The target is a hydrolase, or possibly one domain of it.

Target sequence: MIYCFDIDGTICTLTFNSSYEKAQPFPEMLKKINSLYDEGHRIIFFTARGCTSGIDHTDLTLRQLEEWGVKYHELIMNRKPHYDLLVDDKAINVEDFKRATGLK

Starting nanobody (VHH), numbered sequentially along the chain: QVQLQESGGGLVQAGGSLRLSCAASGRTSNIFREAWFRQTPGKEREFVAAIRLNTGNALYADSVKGRLTISRGNAKNTVSLQMNVLKPDDTAVYYCAAYGLEGRRVLAYWGQGTQVTVSS

Predicted starting complex, target first:
């Protein structure tokens, strides 16, 4: 399958005032993503970082993904609109994903 | 579009040195950053080092600072990892990664890995 994950609030903590350098990873989510990668699934990260501000957070985001040891094929920066709620037939929220995959 | 090939792995005594190389081929013009990771069986992939190709600026994991050096290699599209004062805990498969930029898309490419074994 092809999986598309958000970053903030999904694989790491939300941060106040776009202080993304302070984000802390969710180890169990990262382990699950790595297992999906190793099973042959394609992993995409899709983030809204910088979409409102226009600030390019690519280098920071790459450093964090590297330090957190997560495996992926593609990172998409600055194309995701800001929204309060996504309604989509191929979407699942983080808590339902955790329950469906046995994460705590 | 991009293929990565690691080389230079092998068996070495504790305290010894190895030099790993990662050669990129294919559509390499948009590659702006390369990295090394390592993995032991049953563990998650661990970040080792990264380099931004236009500046040579390097980032290292705390576990390898002062012992490992990432640099641009002598050959075009080559990045090297000099590994000094090797420890048994450095035993792993070492993977290189490269990142290509297409507008706001970063494409991550991965090598197949090279084994490093450090005997006590």

All structures and outcomes here come from computational prediction, and none reflects a measured affinity.

The first candidate carries R104A and R105W in the binder's CDR3 and comes out behind the starting design in the prediction. Two positive charges give way to a methyl group and an indole. Neither design is placed reliably on the target, so contacts cannot explain the difference, and the start remains the incumbent.

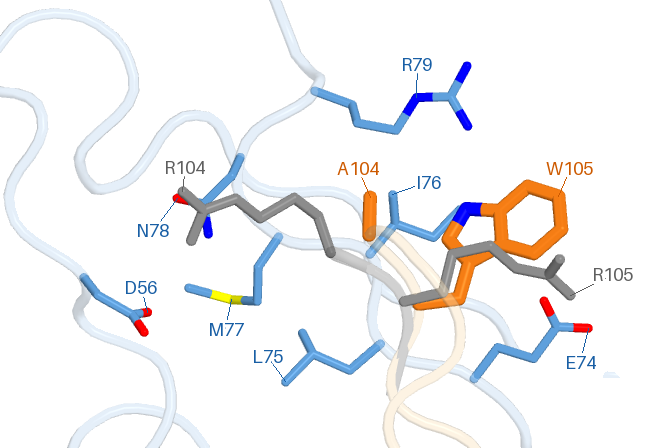
R104A and R105W near target residues E74 to R79, with old side chains in gray, new ones in orange and target residues in blue. Here and below, any dashes link polar atoms that lie close in one sampled model; only those that persist from model to model count as bonds in the text.

R52W in CDR2, together with L107Y in CDR3, is disfavored by the calculation. Both mutations add aromatic bulk, and the first removes a charge. The binder's position stays uncertain, and neither is kept.

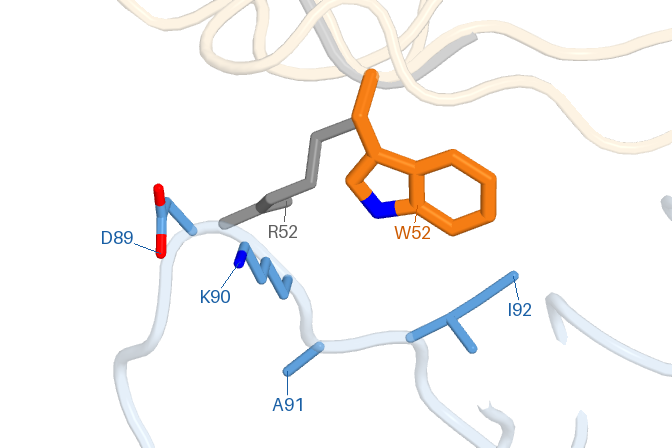
R52W beside target D89, K90, A91 and I92, with the old binder laid onto the new pose.

A candidate combining L59I in CDR2 with R105L and A108S in CDR3 falls behind the incumbent in the prediction. It changes the branching at 59, removes the charge at 105 and adds a hydroxyl at 108, but yields no dependable interface to interpret.

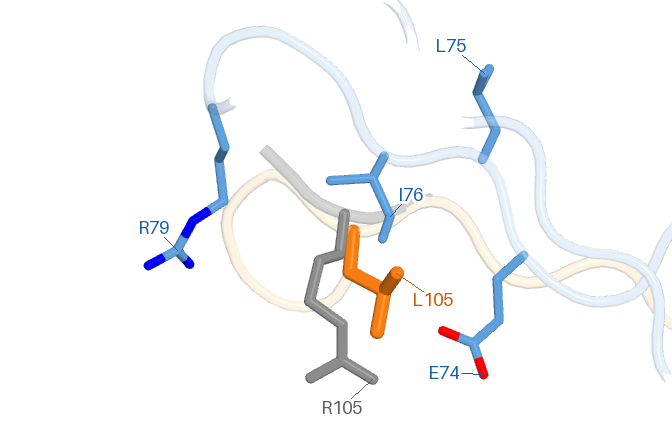
R105L with target E74, L75, I76 and R79.

The calculation disfavors F32I, A50K and Y99F, one mutation in each CDR. An aromatic ring is lost at 32, a charge is added at 50 and a hydroxyl is removed at 99. With the docking still unresolved, the cause is unclear.

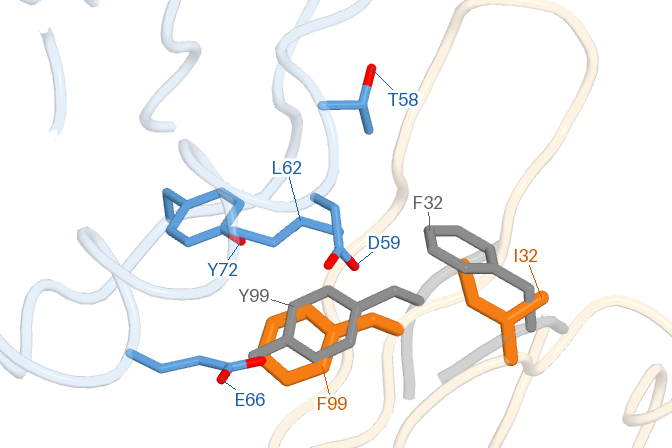
Y99F and F32I among target T58, D59, L62, E66 and Y72.

Y99G with V106L, both in CDR3, comes out behind in the prediction. The pair deletes an aromatic side chain and enlarges an aliphatic one, and no credible binding mode emerges. The starting design stands.

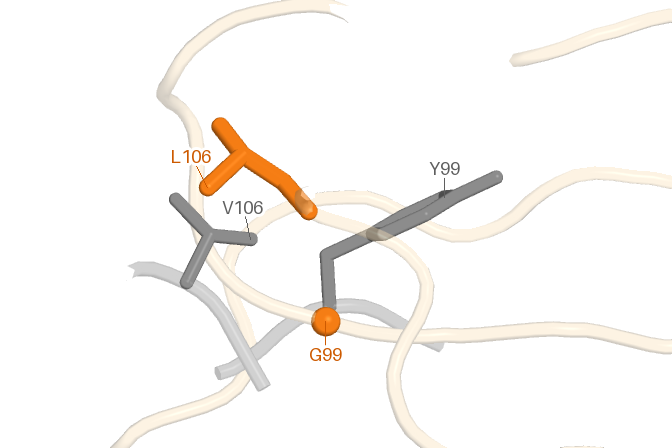
V106L and Y99G with the old binder laid onto the new pose and no target residue close enough to draw.

L59Y in CDR2 and A108L in CDR3 are strongly favored by the calculation. The binder now takes up a defined position, with its Y59 lying against R63 in a target helix. Binder L108 rests on target Y72 and forms a main-chain hydrogen bond with H73. The larger side chains plausibly supply packing at separate parts of the site, although their contributions cannot be separated. This candidate becomes the incumbent.

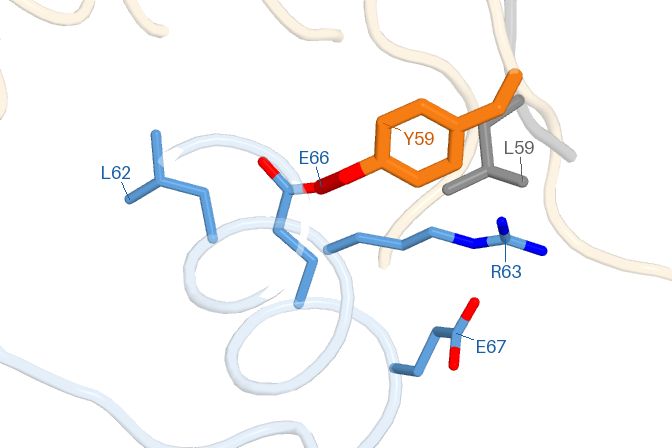
L59Y with target L62, R63, E66 and E67.

Adding L101R and V106I in CDR3 puts the next candidate ahead in the prediction. Binder L101 has no consistent partner, and the arginine only grazes target T58. I106, like the valine, contacts target L75 and hydrogen-bonds to it through the backbone. Its extra carbon may fill this hydrophobic spot better, but the contacts change too little to explain the gain. Both mutations are carried forward.

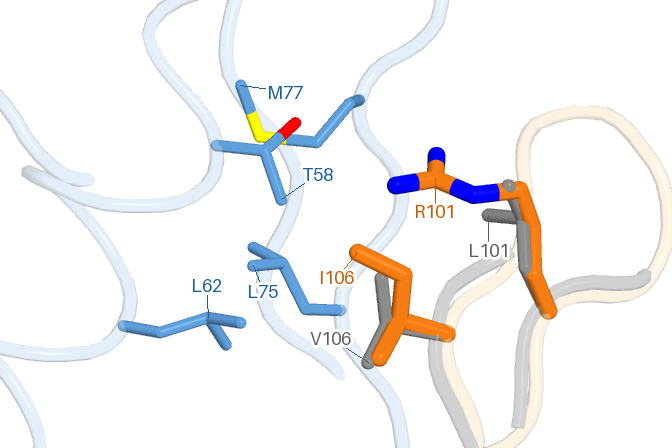
V106I and L101R near target T58, L62, L75 and M77.

Y59W in CDR2 comes out about level with the incumbent. The tryptophan preserves the packing on target R63 and adds a hydrogen bond to E66, with no net benefit. Either ring appears able to lie along the arginine side chain, and tyrosine is retained.

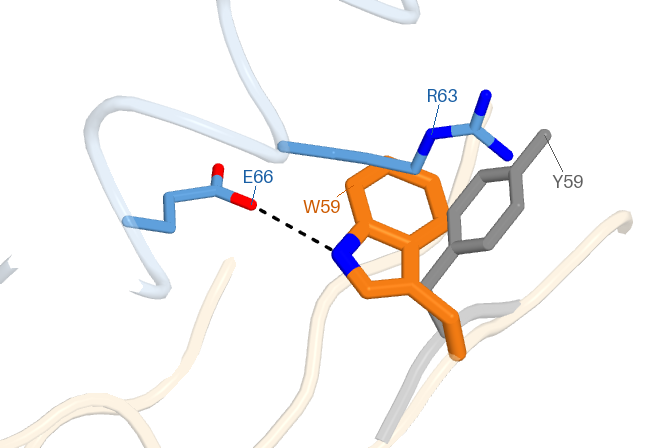
Y59W with target R63 and E66.

The CDR3 pair Y99F and L108Y falls far behind in the prediction. F99 still contacts target L62 but lacks the hydroxyl that bonds to E66. Y108 stays on target Y72 while losing the main-chain bond to H73. Binder R33 also loses its salt bridge to target D59. The missing polar links probably outweigh new packing by binder F37 on target E66 and binder I106 on target T58, though neither mutation can be blamed alone.

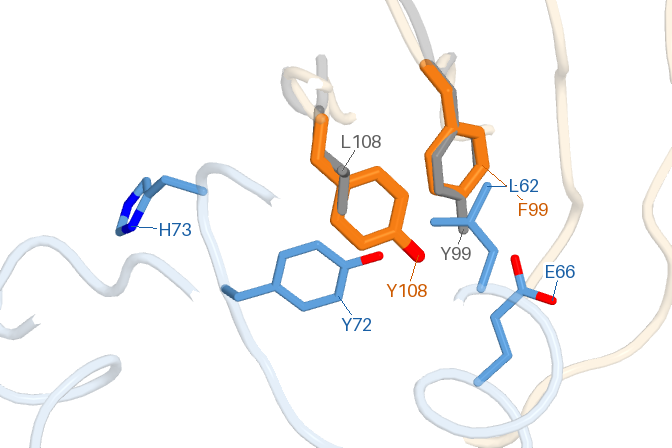
L108Y and Y99F with target L62, E66, Y72 and H73.

R33L in CDR1, R52K in CDR2 and L108N in CDR3 are heavily disfavored by the calculation. Binder R33 forms salt bridges with target D59 and E66 and lies against L62, whereas leucine merely brushes E66. K52 preserves the bridge to D59, and N108 keeps its hold on Y72 and H73. Elsewhere, binder Y99 loses its bond to E66, and framework E44 loses its bridge to target K71. Removing a positive charge from an acidic patch is a likely cost, but it is not tested separately.

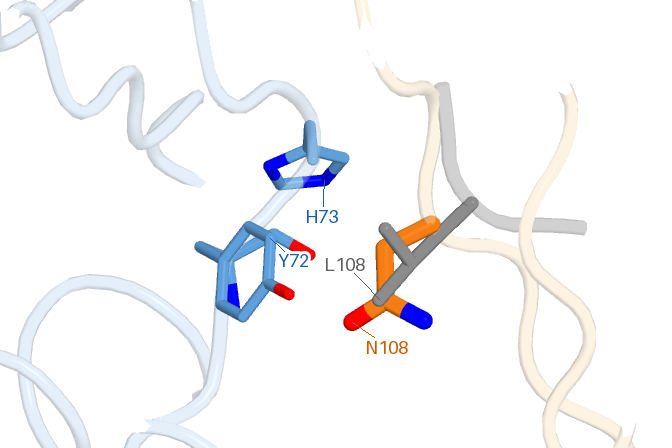
L108N with target Y72 and H73.

R104S, a single CDR3 mutation, is favored by the calculation. The backbone hydrogen bond to target M77 persists, and packing moves from N78 to R79. Dropping a long cationic side chain near target R79 may ease repulsion or crowding. The serine variant takes over as the incumbent.

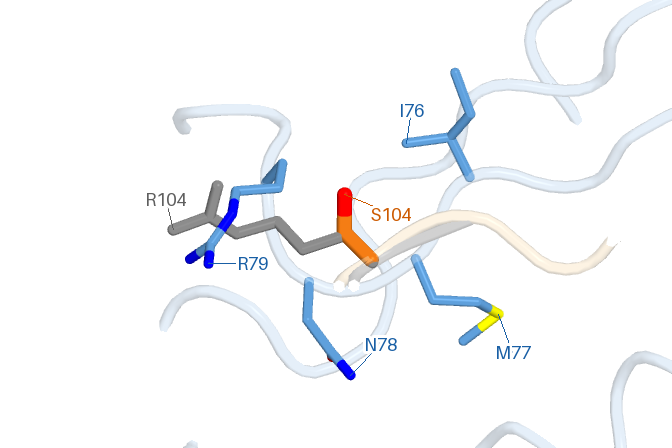
R104S alongside target I76, M77, N78 and R79.

The prediction is essentially unchanged by Y59F in CDR2 with R105S in CDR3. Phenylalanine stays on target R63 but gives up the packing and hydrogen bond that the incumbent's tyrosine makes with E67. S105 replaces a salt bridge to target E74 with a hydrogen bond and removes a positive charge near target R42. These effects may offset one another, and the incumbent is kept.

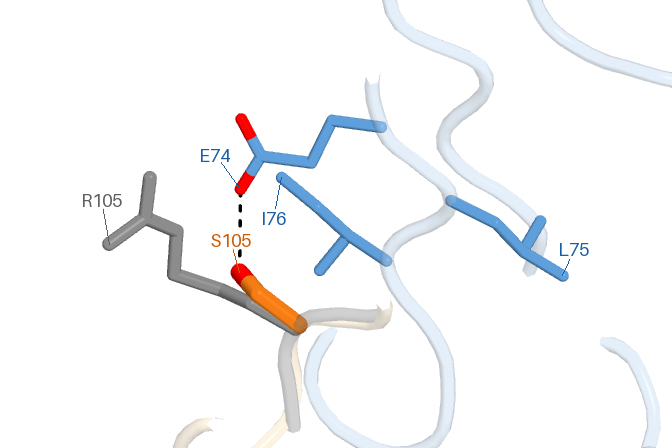
R105S with target E74, L75 and I76.

With R33K in CDR1, R52K in CDR2 and S104H in CDR3, the candidate comes out ahead in the prediction. K33 keeps the salt bridge to target E66 but not the contacts with D59 and L62, while K52 still pairs with D59. H104 retains the main-chain bond to target M77, adds hydrogen bonds to the backbone of M77 and N78, and packs against N78 and R79. New packing also joins binder R45, Y59 and I106 to target K71, E66 and L62, respectively. The histidine's closer fit to the loop is a plausible source of the gain, but all three mutations arrive together and all enter the incumbent.

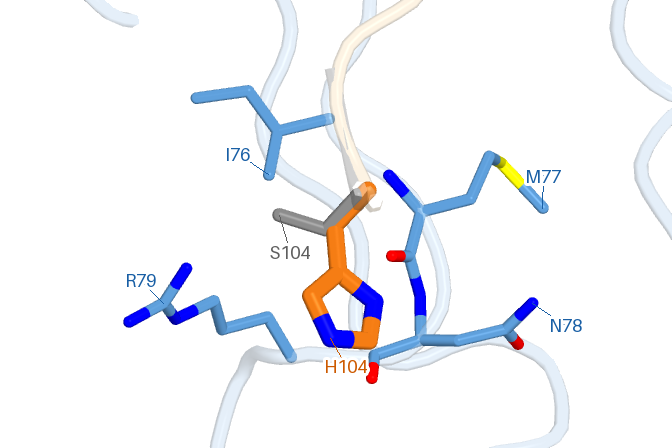
S104H alongside target I76, M77, N78 and R79.

The calculation strongly disfavors Y59L in CDR2 combined with R101G in CDR3. Leucine still reaches target R63 but loses the tyrosine's packing and hydrogen bond with E66. Glycine removes the light touch on target T58 and may loosen the loop. Since phenylalanine and tryptophan are tolerated at 59 in earlier candidates, loss of the ring may matter, although the glycine could share responsibility.

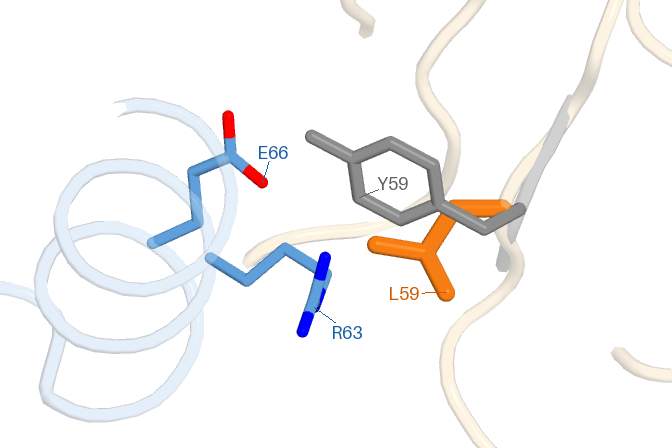
Y59L with target R63 and E66.

Y59E in CDR2 and L107I in CDR3 leave the candidate behind the incumbent in the prediction. The glutamate contacts target R63 but sets a negative charge beside E66, where tyrosine forms a hydrogen bond. I107 packs on target E74 as leucine does, while binder R105 loses its packing there. Charge repulsion is a reasonable, though unisolated, explanation.

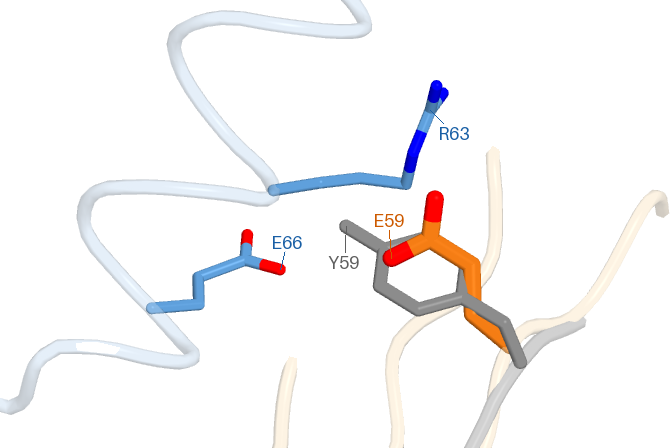
Y59E with target R63 and E66.

On its own, I106R in CDR3 is sharply disfavored by the calculation. The backbone bond to target L75 survives, but the side chain leaves L62 and L75 for T58. Binder H104 also loses its hydrogen bond to the backbone of target N78. A long, charged side chain seems poorly suited to the space between these leucines, and new framework contacts do not compensate.

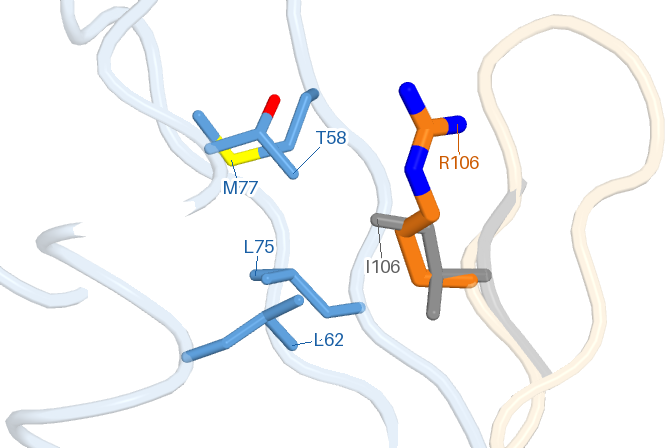
I106R with target T58, L62, L75 and M77.

K52A in CDR2 with I106K in CDR3 comes out far behind in the prediction. Alanine loses the salt bridge to target D59. Lysine behaves like arginine at 106, keeping the backbone bond to L75 but trading the packing on the target leucines for T58. The binder shifts, and its H104 bond to target N78 and R105 packing on target E74 disappear. This fits a hydrophobic preference at 106, with the lost salt bridge possibly adding to the cost.

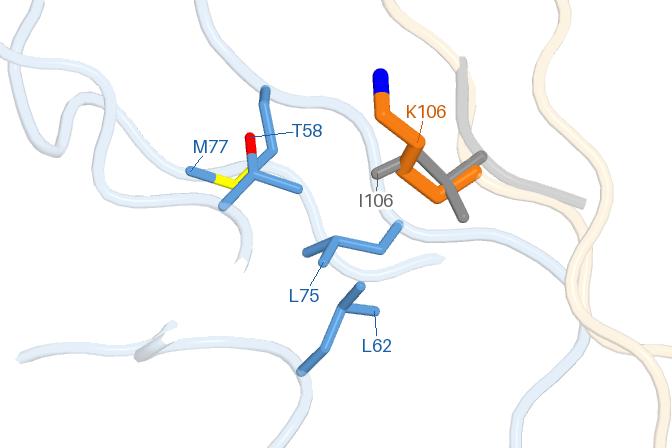
I106K with target T58, L62, L75 and M77.

The best design overall is the incumbent carrying R33K, R52K, L59Y, L101R, R104H, V106I and A108L. It comes out far ahead of the start in the prediction and has a confidently modelled interface.

Final sequence: QVQLQESGGGLVQAGGSLRLSCAASGRTSNIFKEAWFRQTPGKEREFVAAIKLNTGNAYYADSVKGRLTISRGNAKNTVSLQMNVLKPDDTAVYYCAAYGREGHRILLYWGQGTQVTVSS

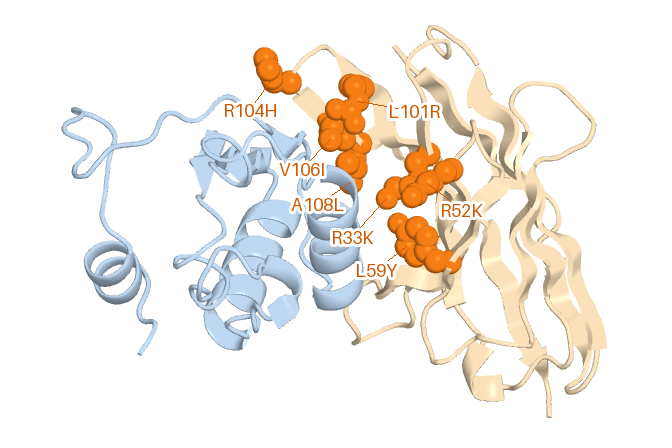
The whole final complex, with the target in pale blue, the binder in pale orange and side chains that differ from the start as orange spheres.

Against this target, the predictions favor a CDR3 that runs along target residues Y72 to R79, with binder positions 104, 106 and 108 making main-chain bonds to M77, L75 and H73. The preferred side chains are isoleucine at 106, against target L62 and L75, and leucine at 108, against Y72. Position 104 does better with serine than arginine, and holds histidine in the best design. Binder R105 and L107 cover target E74, although the charge at 105 appears dispensable.

On the neighboring target helix, the predictions favor positive charges at binder 33 and 52, facing E66 and D59, and an aromatic ring at binder 59, against R63. Tyrosine at binder 99 both bonds to target E66 and joins binder F32 in covering L62. In the framework, F47 rests on target E66, while E44 and R45 meet K71.

The clearest thing to avoid is a long, positively charged side chain at 106. Evidence from combined mutations also argues against removing the charge at 33 or 52, placing leucine or glutamate at 59, putting glycine at 101, or pairing loss of the hydroxyl at 99 with tyrosine at 108.